Reading mutations at a nanobody interface with a CULT domain

The nanobody covers a surface of strands and loops on a CULT domain-containing protein from a Deltaproteobacteria bacterium. This surface is rich in aromatic side chains, especially tryptophan, mixed with aliphatic, polar and charged ones.

Target sequence: MLREDAQQAGGATRADADPVWRCASCGAEVARARDRIPLDGAATRAFVNPEGIEYVVAGFSEAAGCSEVSDPSPYWSWFPGCSWQVSLCRSCSAHLGWRFSGAARFYGLIVDRLTAP

Starting nanobody: QVQLVESGGGLVQAGGSLRLSCAASGRPLSTYDVGWFRQAQGKEREFVATIQSVDGSTYYTNSVKGRFTISRDDATNTVYLQMNSLKPEDTAIYYCAAGEGYGPQGGVDPEEYSYWGQGTQVTVSS

Structure prediction before any mutation:
């Protein structure tokens, strides 16, 4: 009943065994479940901006469905030593989160704006 | 309080250009992040471009990169959107917005903007 069953399953279940997170707005693939990483030891982190908007953010080591729209900026970064770039859905341009670079390299993606596998 | 008024919209053929203006009264736009958003008929308002107060950096949605340029003129308290190589899919009402948005919170989400203009229609015919 272990992960071995997912690996040994036939072709249809093998395709299903590589789950993806999708853009909630358009359904395009954004990131693979296997690329999910913890943020500061937690599954998600919550950040609140000055307008009171809460972003619940999940970490990913890769997010091929994202497109970055700026050069990296250090201003107001939530992660020490990292610069951020805004990440949009490559297919529909919905705002999905940020790519962080510098001391570490990862994506922080807004959970409400994704569909979990 | 800041009040924003857009102008410069109109009808233009595909491949043409328009320059939108967002004139502000009340407070200097240099103290705000300023964004352009657009809303096509039947769709939600979407991010187009922003210029950030902190360092003047600019961001653009993917479909307008290389064609649109946001700029600010502090002497006239006006933000511009130069739109070149216009396409029919650029047809929308264009809104100017001002707010205290930050990276990494973005400046790309409409909720980050407290002040909005009434909008100006841009129609691109094929």
């Amino acid at each position: 009943m272990l992960r071995e069953d997912a690996q040994q399953a036939g072709g249809a279940t093998r395709a299903d065994a590589d789950p993806v997170w999708r853009c909630a707005s358009c359904g395009a693939e954004v990131a693979r479940a296997r690329d999910r990483i913890p943020l500061d030891g937690a599954a998600t982190r919550a950040f609140v901006n000055p307008e009171g908007i809460e972003y619940v953010v999940a970490g990913f080591s890769e997010a091929a469905g994202c497109s970055e729209v700026s050069d990296p900026s250090p201003y107001w970064s939530w992660f020490p030593g990292c610069s951020w770039q805004v990440s949009l859905c490559r297919s529909c341009s919905a705002h999905l989160g940020w790519r962080f670079s510098g001391a570490a390299r990862f994506y922080g993606l807004i959970v409400d704006r994704l569909t979990a596998p | 309080q800041v009040q924003l008024v857009e102008s410069g919209g109109g009808l233009v053929q595909a491949g043409g250009s328009l320059r939108l203006s967002c004139a502000a009264s009340g407070r200097p736009l240099s103290t705000y992040d300023v964004g352009w958003f657009r809303q096509a008929q039947g769709k939600e308002r979407e991010f187009v471009a922003t210029i950030q107060s902190v360092d003047g950096s600019t961001y653009y949605t993917n479909s307008v990169k290389g064609r649109f340029t946001i700029s600010r003129d502090d002497a006239t308290n006006t933000v511009y959107l130069q739109m070149n190589s216009l396409k029919p899919e650029d047809t929308a009402i264009y809104y100017c917005a001002a707010g205290e948005g930050y990276g990494p919170q973005g400046g790309v989400d409409p909720e980050e903007y407290s002040y909005w203009g009434q909008g100006t229609q841009v129609t691109v015919s094929s």

Every structure and outcome here reflects a computed view of the interface, and none comes from a laboratory. Each candidate is made from the incumbent, the best design so far, and compared with it. Mutations carry forward only when a candidate becomes the incumbent. Target residues are always marked as such, and all others belong to the binder.

Problem: How does D109->N, in CDR3, look for binding?

Solution: Poor; predicted binding deteriorates sharply. D109 hydrogen bonds to target Y55 and H95, rests against that histidine and forms a salt bridge with target R113. Asparagine has nearly the same shape but no charge, and the candidate cannot be placed reliably on the target, which suggests that the charge matters.

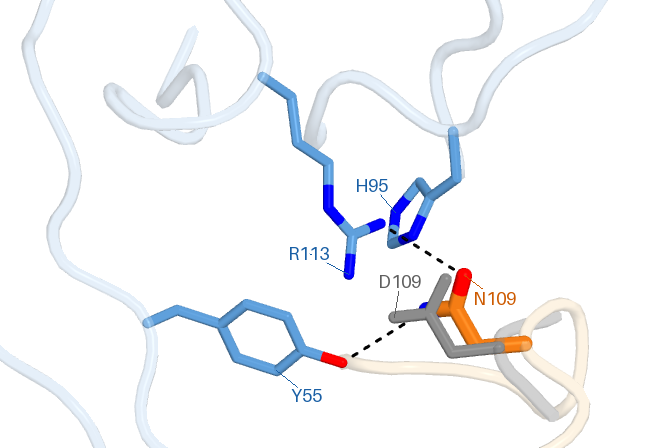
D109->N is shown with the old side chain in gray, the new one in orange and target Y55, H95 and R113 in blue. Each close-up shows one of several predicted models, with close polar atoms joined by dashes; only those that persist from model to model count as bonds in the text.

Problem: Does D55->E, in CDR2, leave binding intact?

Solution: No, it is predicted to impair binding. D55 lies against target Y75, whereas with glutamate the binding geometry becomes uncertain. The charge is the same, so the extra length may be at fault, though the contacts do not show why.

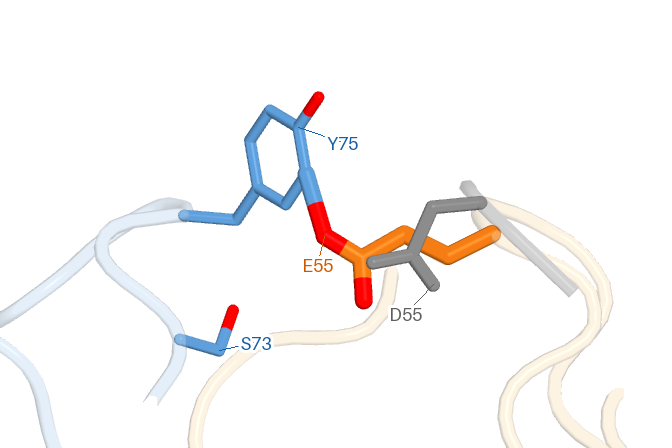
D55->E is shown beside target S73 and Y75.

Problem: Could P104->V, in CDR3, give the binder a tighter hold on the target?

Solution: Yes, the modelled hold is tighter, and this candidate becomes the incumbent. P104 sits in an aromatic pocket formed by target W76, S77, W78, W84, W98 and F100, with a backbone hydrogen bond to target W98. Valine packs only against target W76, but neighbouring Q105 leaves target N49 and takes over the pocket. The gain may come from this shift of the loop more than from valine's own contacts.

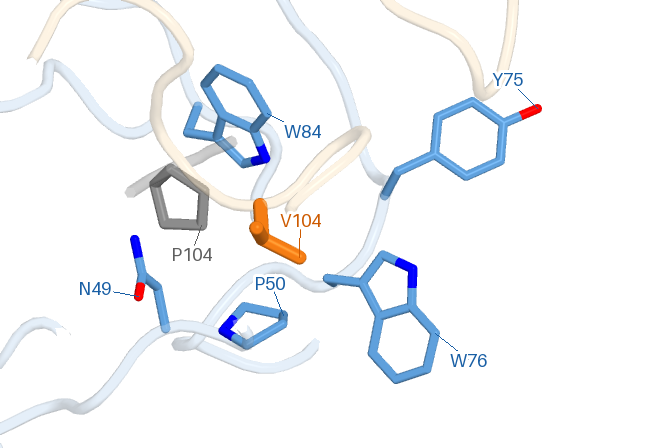
P104->V is shown near target N49, P50, W76 and W84, with the old binder laid onto the new pose.

Problem: If Q105->P were made in CDR3, would you expect a stronger or weaker binder?

Solution: Much weaker, by prediction. Q105 packs against target S77, W78, W84 and W98 and hydrogen bonds to the backbone of target W76 and W78, while its own backbone bonds to target W98. With proline, no dependable pose emerges. Its ring restricts the backbone and cannot donate hydrogen bonds, which probably disrupts this arrangement.

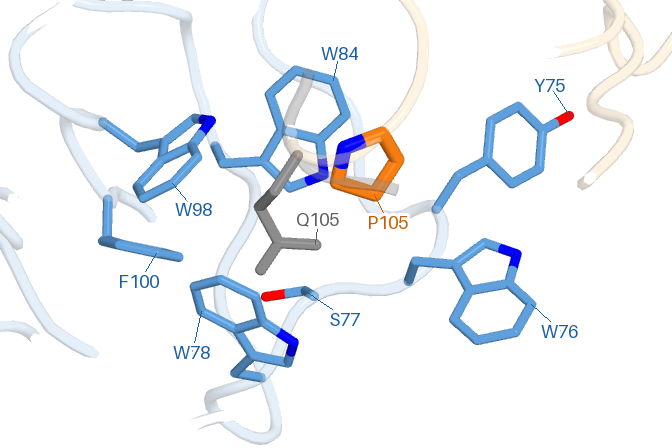
Q105->P is shown among target W76, W78, W84, W98 and F100.

Problem: Does D109->M compromise binding relative to the incumbent?

Solution: Yes, predicted binding is severely compromised. Methionine offers no comparable polar group to target Y55, H95 and R113, and the complex has no well-defined arrangement. Hydrophobic bulk seems a poor substitute for the carboxylate.

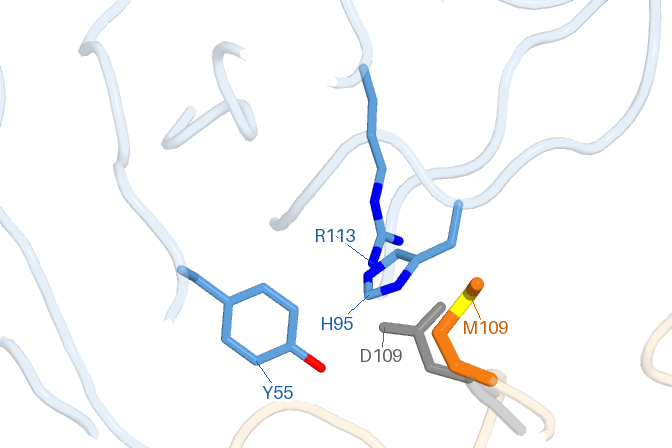
D109->M is shown with target Y55, H95 and R113.

Problem: Is D109->G deleterious to binding of the target?

Solution: Yes, it is computed to be highly deleterious. Glycine removes the side chain that links target Y55, H95 and R113, and the binder's placement is again uncertain. Since similar, larger and smaller neutral residues all do badly, the lost charge is the likeliest common cause.

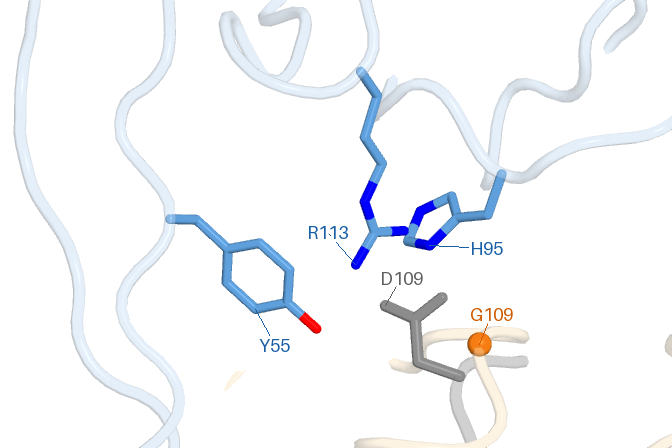
D109->G is shown with target Y55, H95 and R113.

Problem: How does Q105->A look for binding?

Solution: Poor; modelled binding deteriorates. Alanine gives up glutamine's hydrogen bonds and packing, and only grazes target Y55, V86, H95 and W98. Y102 gains contact with target W76, and E112 with target I53, but these apparently cannot make up for an underfilled pocket.

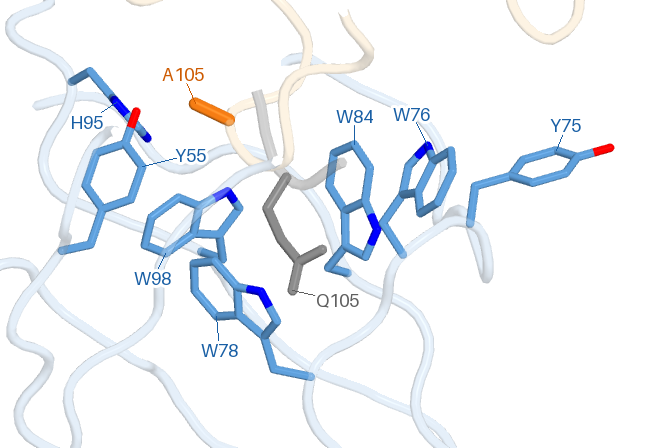
Q105->A is shown among target Y55, W76, W78, W84, H95 and W98.

Problem: Does E100->P, in CDR3, leave binding intact?

Solution: No, it greatly impairs predicted binding. E100 only brushes target E51, so removing its like charge might seem harmless, yet the proline candidate finds no convincing pose. The contacts do not explain this; proline may distort the start of the loop.

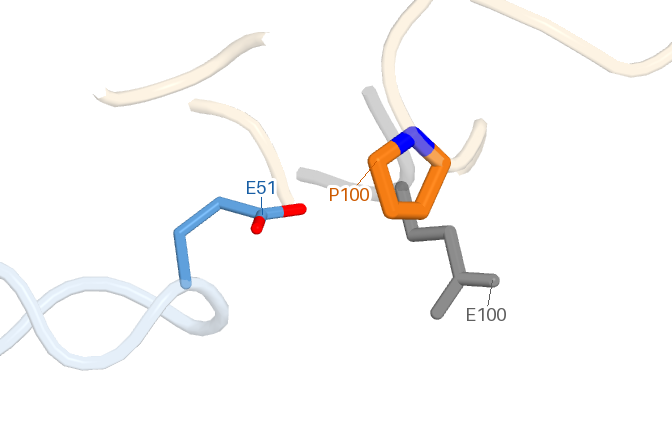
E100->P is shown near target E51.

Problem: Could G103->N with E112->G, both in CDR3, give a tighter hold?

Solution: No, the expected hold is far looser. G103 lightly touches target Y75 and W76, and E112 hydrogen bonds to target Y55; after the change, the binder cannot be positioned with confidence. Crowding at 103 or the lost hydrogen bond at 112 could be responsible, and the pair does not separate them.

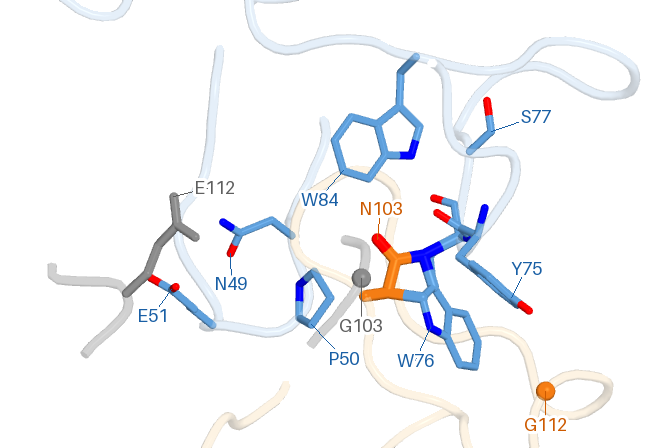
G103->N and E112->G are shown with target N49, P50, E51, Y75 and W76.

Problem: If Y59->F in CDR2 and Q105->L were made together, would you expect a stronger or weaker binder?

Solution: Much stronger, by prediction, and both mutations enter the incumbent. Y59 packs against target V69, S70 and V86, while F59, lacking the hydroxyl, meets target S70 and W84. L105 loses glutamine's side-chain hydrogen bonds but keeps the backbone bond to target W98 and nestles among target W76, W78, W84 and W98. Y102 also gains contact with target W76. A branched hydrocarbon plausibly suits these tryptophan walls, although neither mutation can be credited alone.

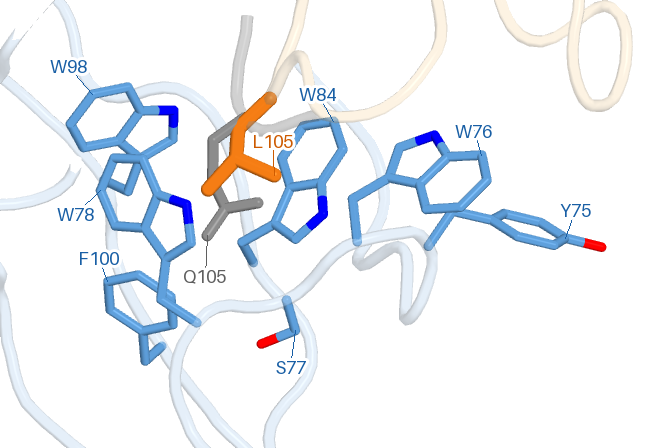
Q105->L is shown among target W76, W78, W84, W98 and F100.

Problem: Does G103->E with L105->K compromise binding relative to the incumbent?

Solution: Yes, computed binding suffers greatly. E103 presses against target P50 and W76, which glycine only skims. K105 still occupies leucine's pocket, keeps the backbone bond to target W98 and adds a hydrogen bond to the backbone of target W76. The contacts alone do not explain the loss; burying lysine's charge may be costly, as may giving up glycine.

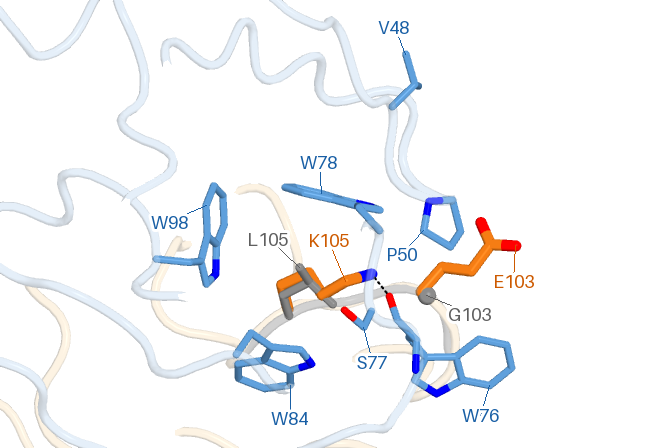
L105->K and G103->E are shown with target P50, W76, W78, W84 and W98.

Problem: Is L105->G deleterious to binding?

Solution: Yes, strongly so in the prediction. Leucine's packing among the tryptophans gives way to glancing contacts, and E112 loses its hydrogen bond to target Y55. V104 moves against target S77, W78 and W84, but this seems a poor replacement for a side chain at 105.

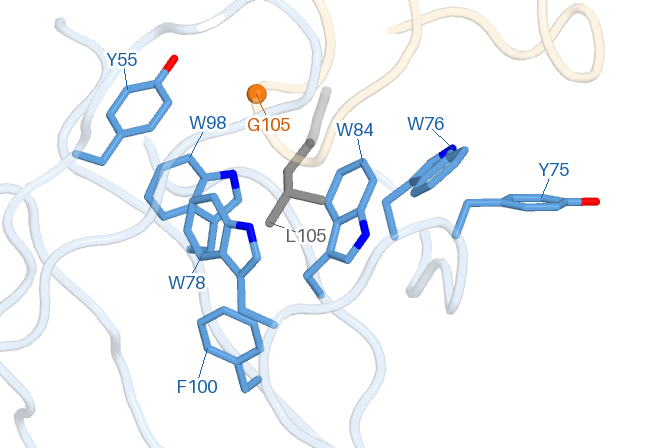
L105->G is shown among target Y55, W76, W78, W84 and W98.

Problem: How does D55->P with F59->M look for binding?

Solution: Poor; binding is expected to deteriorate. P55 keeps aspartate's contact with target Y75, while M59 retains target S70 and trades target W84 for target V86. Losing a flat ring or constraining CDR2 could each contribute, but the contacts do not settle the cause.

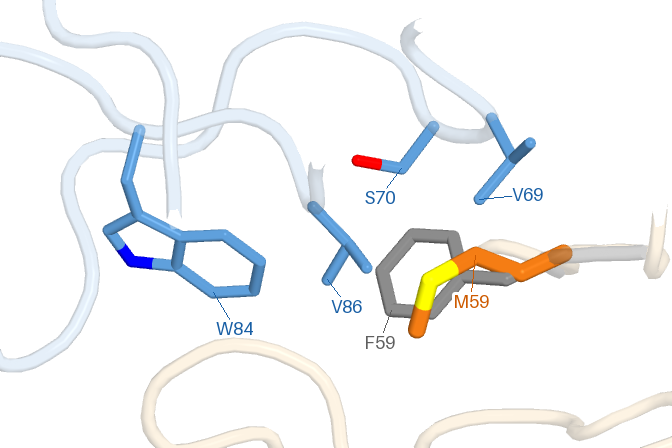
F59->M is shown with target V69, S70, W84 and V86.

Problem: Does V104->R leave binding intact?

Solution: Yes, and predicted binding improves, making this the incumbent. V104 makes only faint contact with target N49, W76 and W84, whereas the long, positive arginine forms a salt bridge with target E51. L105 also gains contact with target F100, and F59 exchanges target W84 for target V69. With leucine in the pocket, position 104 appears free to pair with a nearby charge.

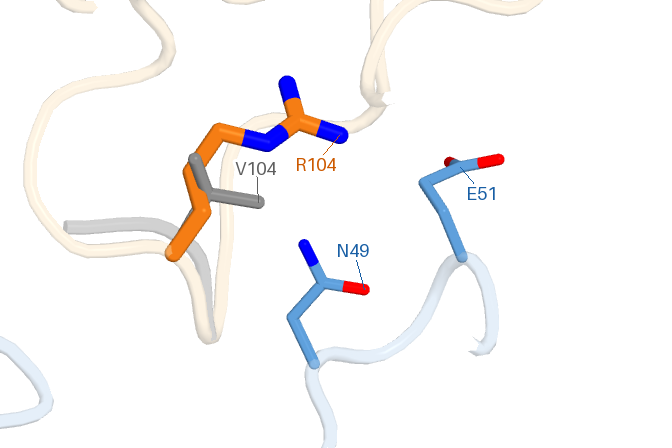
V104->R is shown with target N49 and E51.

Problem: Could G103->P give the binder a tighter hold?

Solution: No, the modelled hold is looser. Proline packs against target P50 and W76, which glycine scarcely reaches, but Y102 shifts from target W76 to target E51. The added packing may not repay the lost aromatic contact and the stiffer backbone.

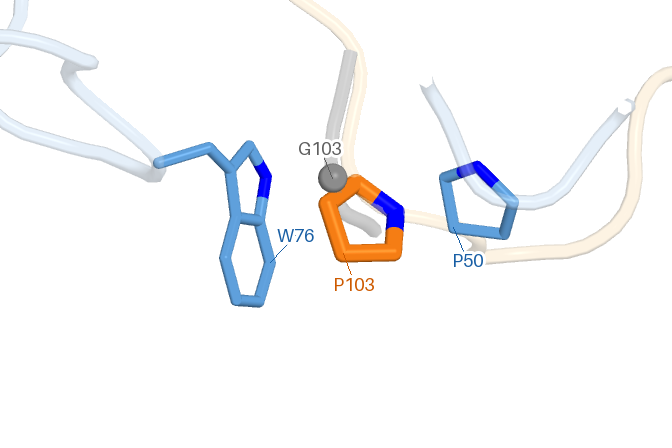
G103->P is shown beside target P50 and W76.

Problem: If F59->M were combined with G106->Y in CDR3, would you expect a stronger or weaker binder?

Solution: Far weaker, as computed. M59 keeps target S70 and V86 but loses target V69. Like glycine, Y106 only grazes target W84 and V86, adding a faint touch on target W98, while L105 loses contact with target W76. Tyrosine's bulk may unseat the neighbouring leucine, though methionine may share the blame.

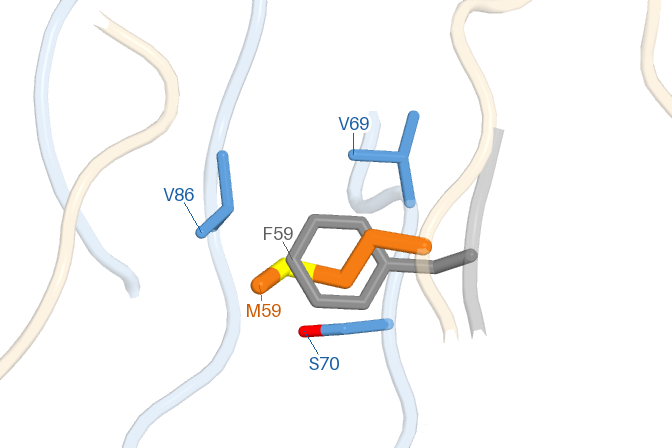
F59->M is shown with target V69, S70 and V86.

Problem: Does D109->Q with E112->G compromise binding relative to the incumbent?

Solution: Yes, predicted binding falls steeply. D109 engages target Y55, H95 and R113, and E112 hydrogen bonds to target N49 and Y55. Without these carboxylates, no trustworthy pose remains. This fits the other replacements of D109, although the share due to E112 is unknown.

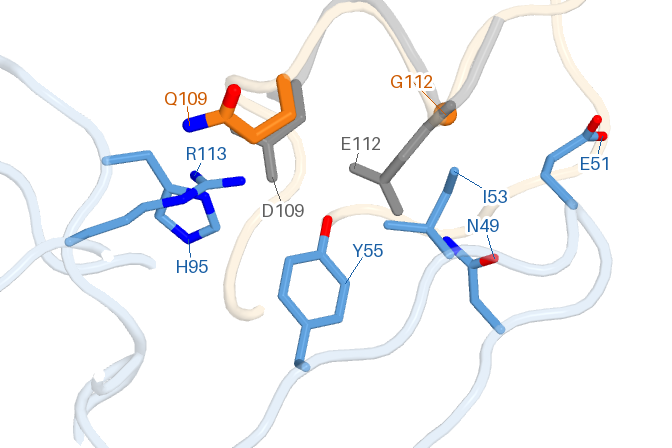
D109->Q and E112->G are shown with target N49, Y55, H95 and R113, with the candidate laid onto the earlier design's pose.

The best design overall carries Y59->F, P104->R (by way of valine) and Q105->L. Its interface is modelled with confidence, and its predicted binding is far better than that of the starting nanobody.

Final sequence: QVQLVESGGGLVQAGGSLRLSCAASGRPLSTYDVGWFRQAQGKEREFVATIQSVDGSTFYTNSVKGRFTISRDDATNTVYLQMNSLKPEDTAIYYCAAGEGYGRLGGVDPEEYSYWGQGTQVTVSS

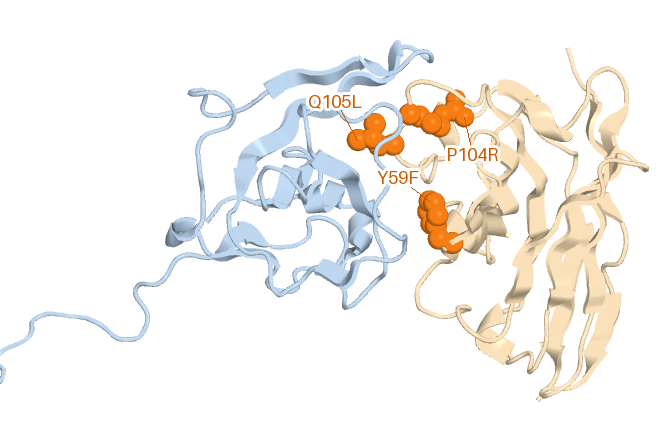
The whole final complex is shown with the target in pale blue, the binder in pale orange and the side chains that differ from the start as orange spheres.

Against this target, the predictions favor a CDR3 that combines a hydrophobic anchor with an acidic one. Leucine at 105 fills the pocket of target W76, W78, W84, W98 and F100, while aspartate at 109 ties together target Y55, H95 and R113. Arginine at 104 complements target E51. The favored design also has phenylalanine at 59 against target V69, S70 and V86, and glutamate at 112 bonded to target N49 and Y55, although neither position is tested alone.

The predictions argue against removing the charge at 109, shrinking the side chain at 105, lengthening D55 to glutamate, or placing proline at 100, 103 or 105. They favor keeping glycine at 103 and, less certainly, at 106, probably because the loop needs room and freedom to seat its anchors.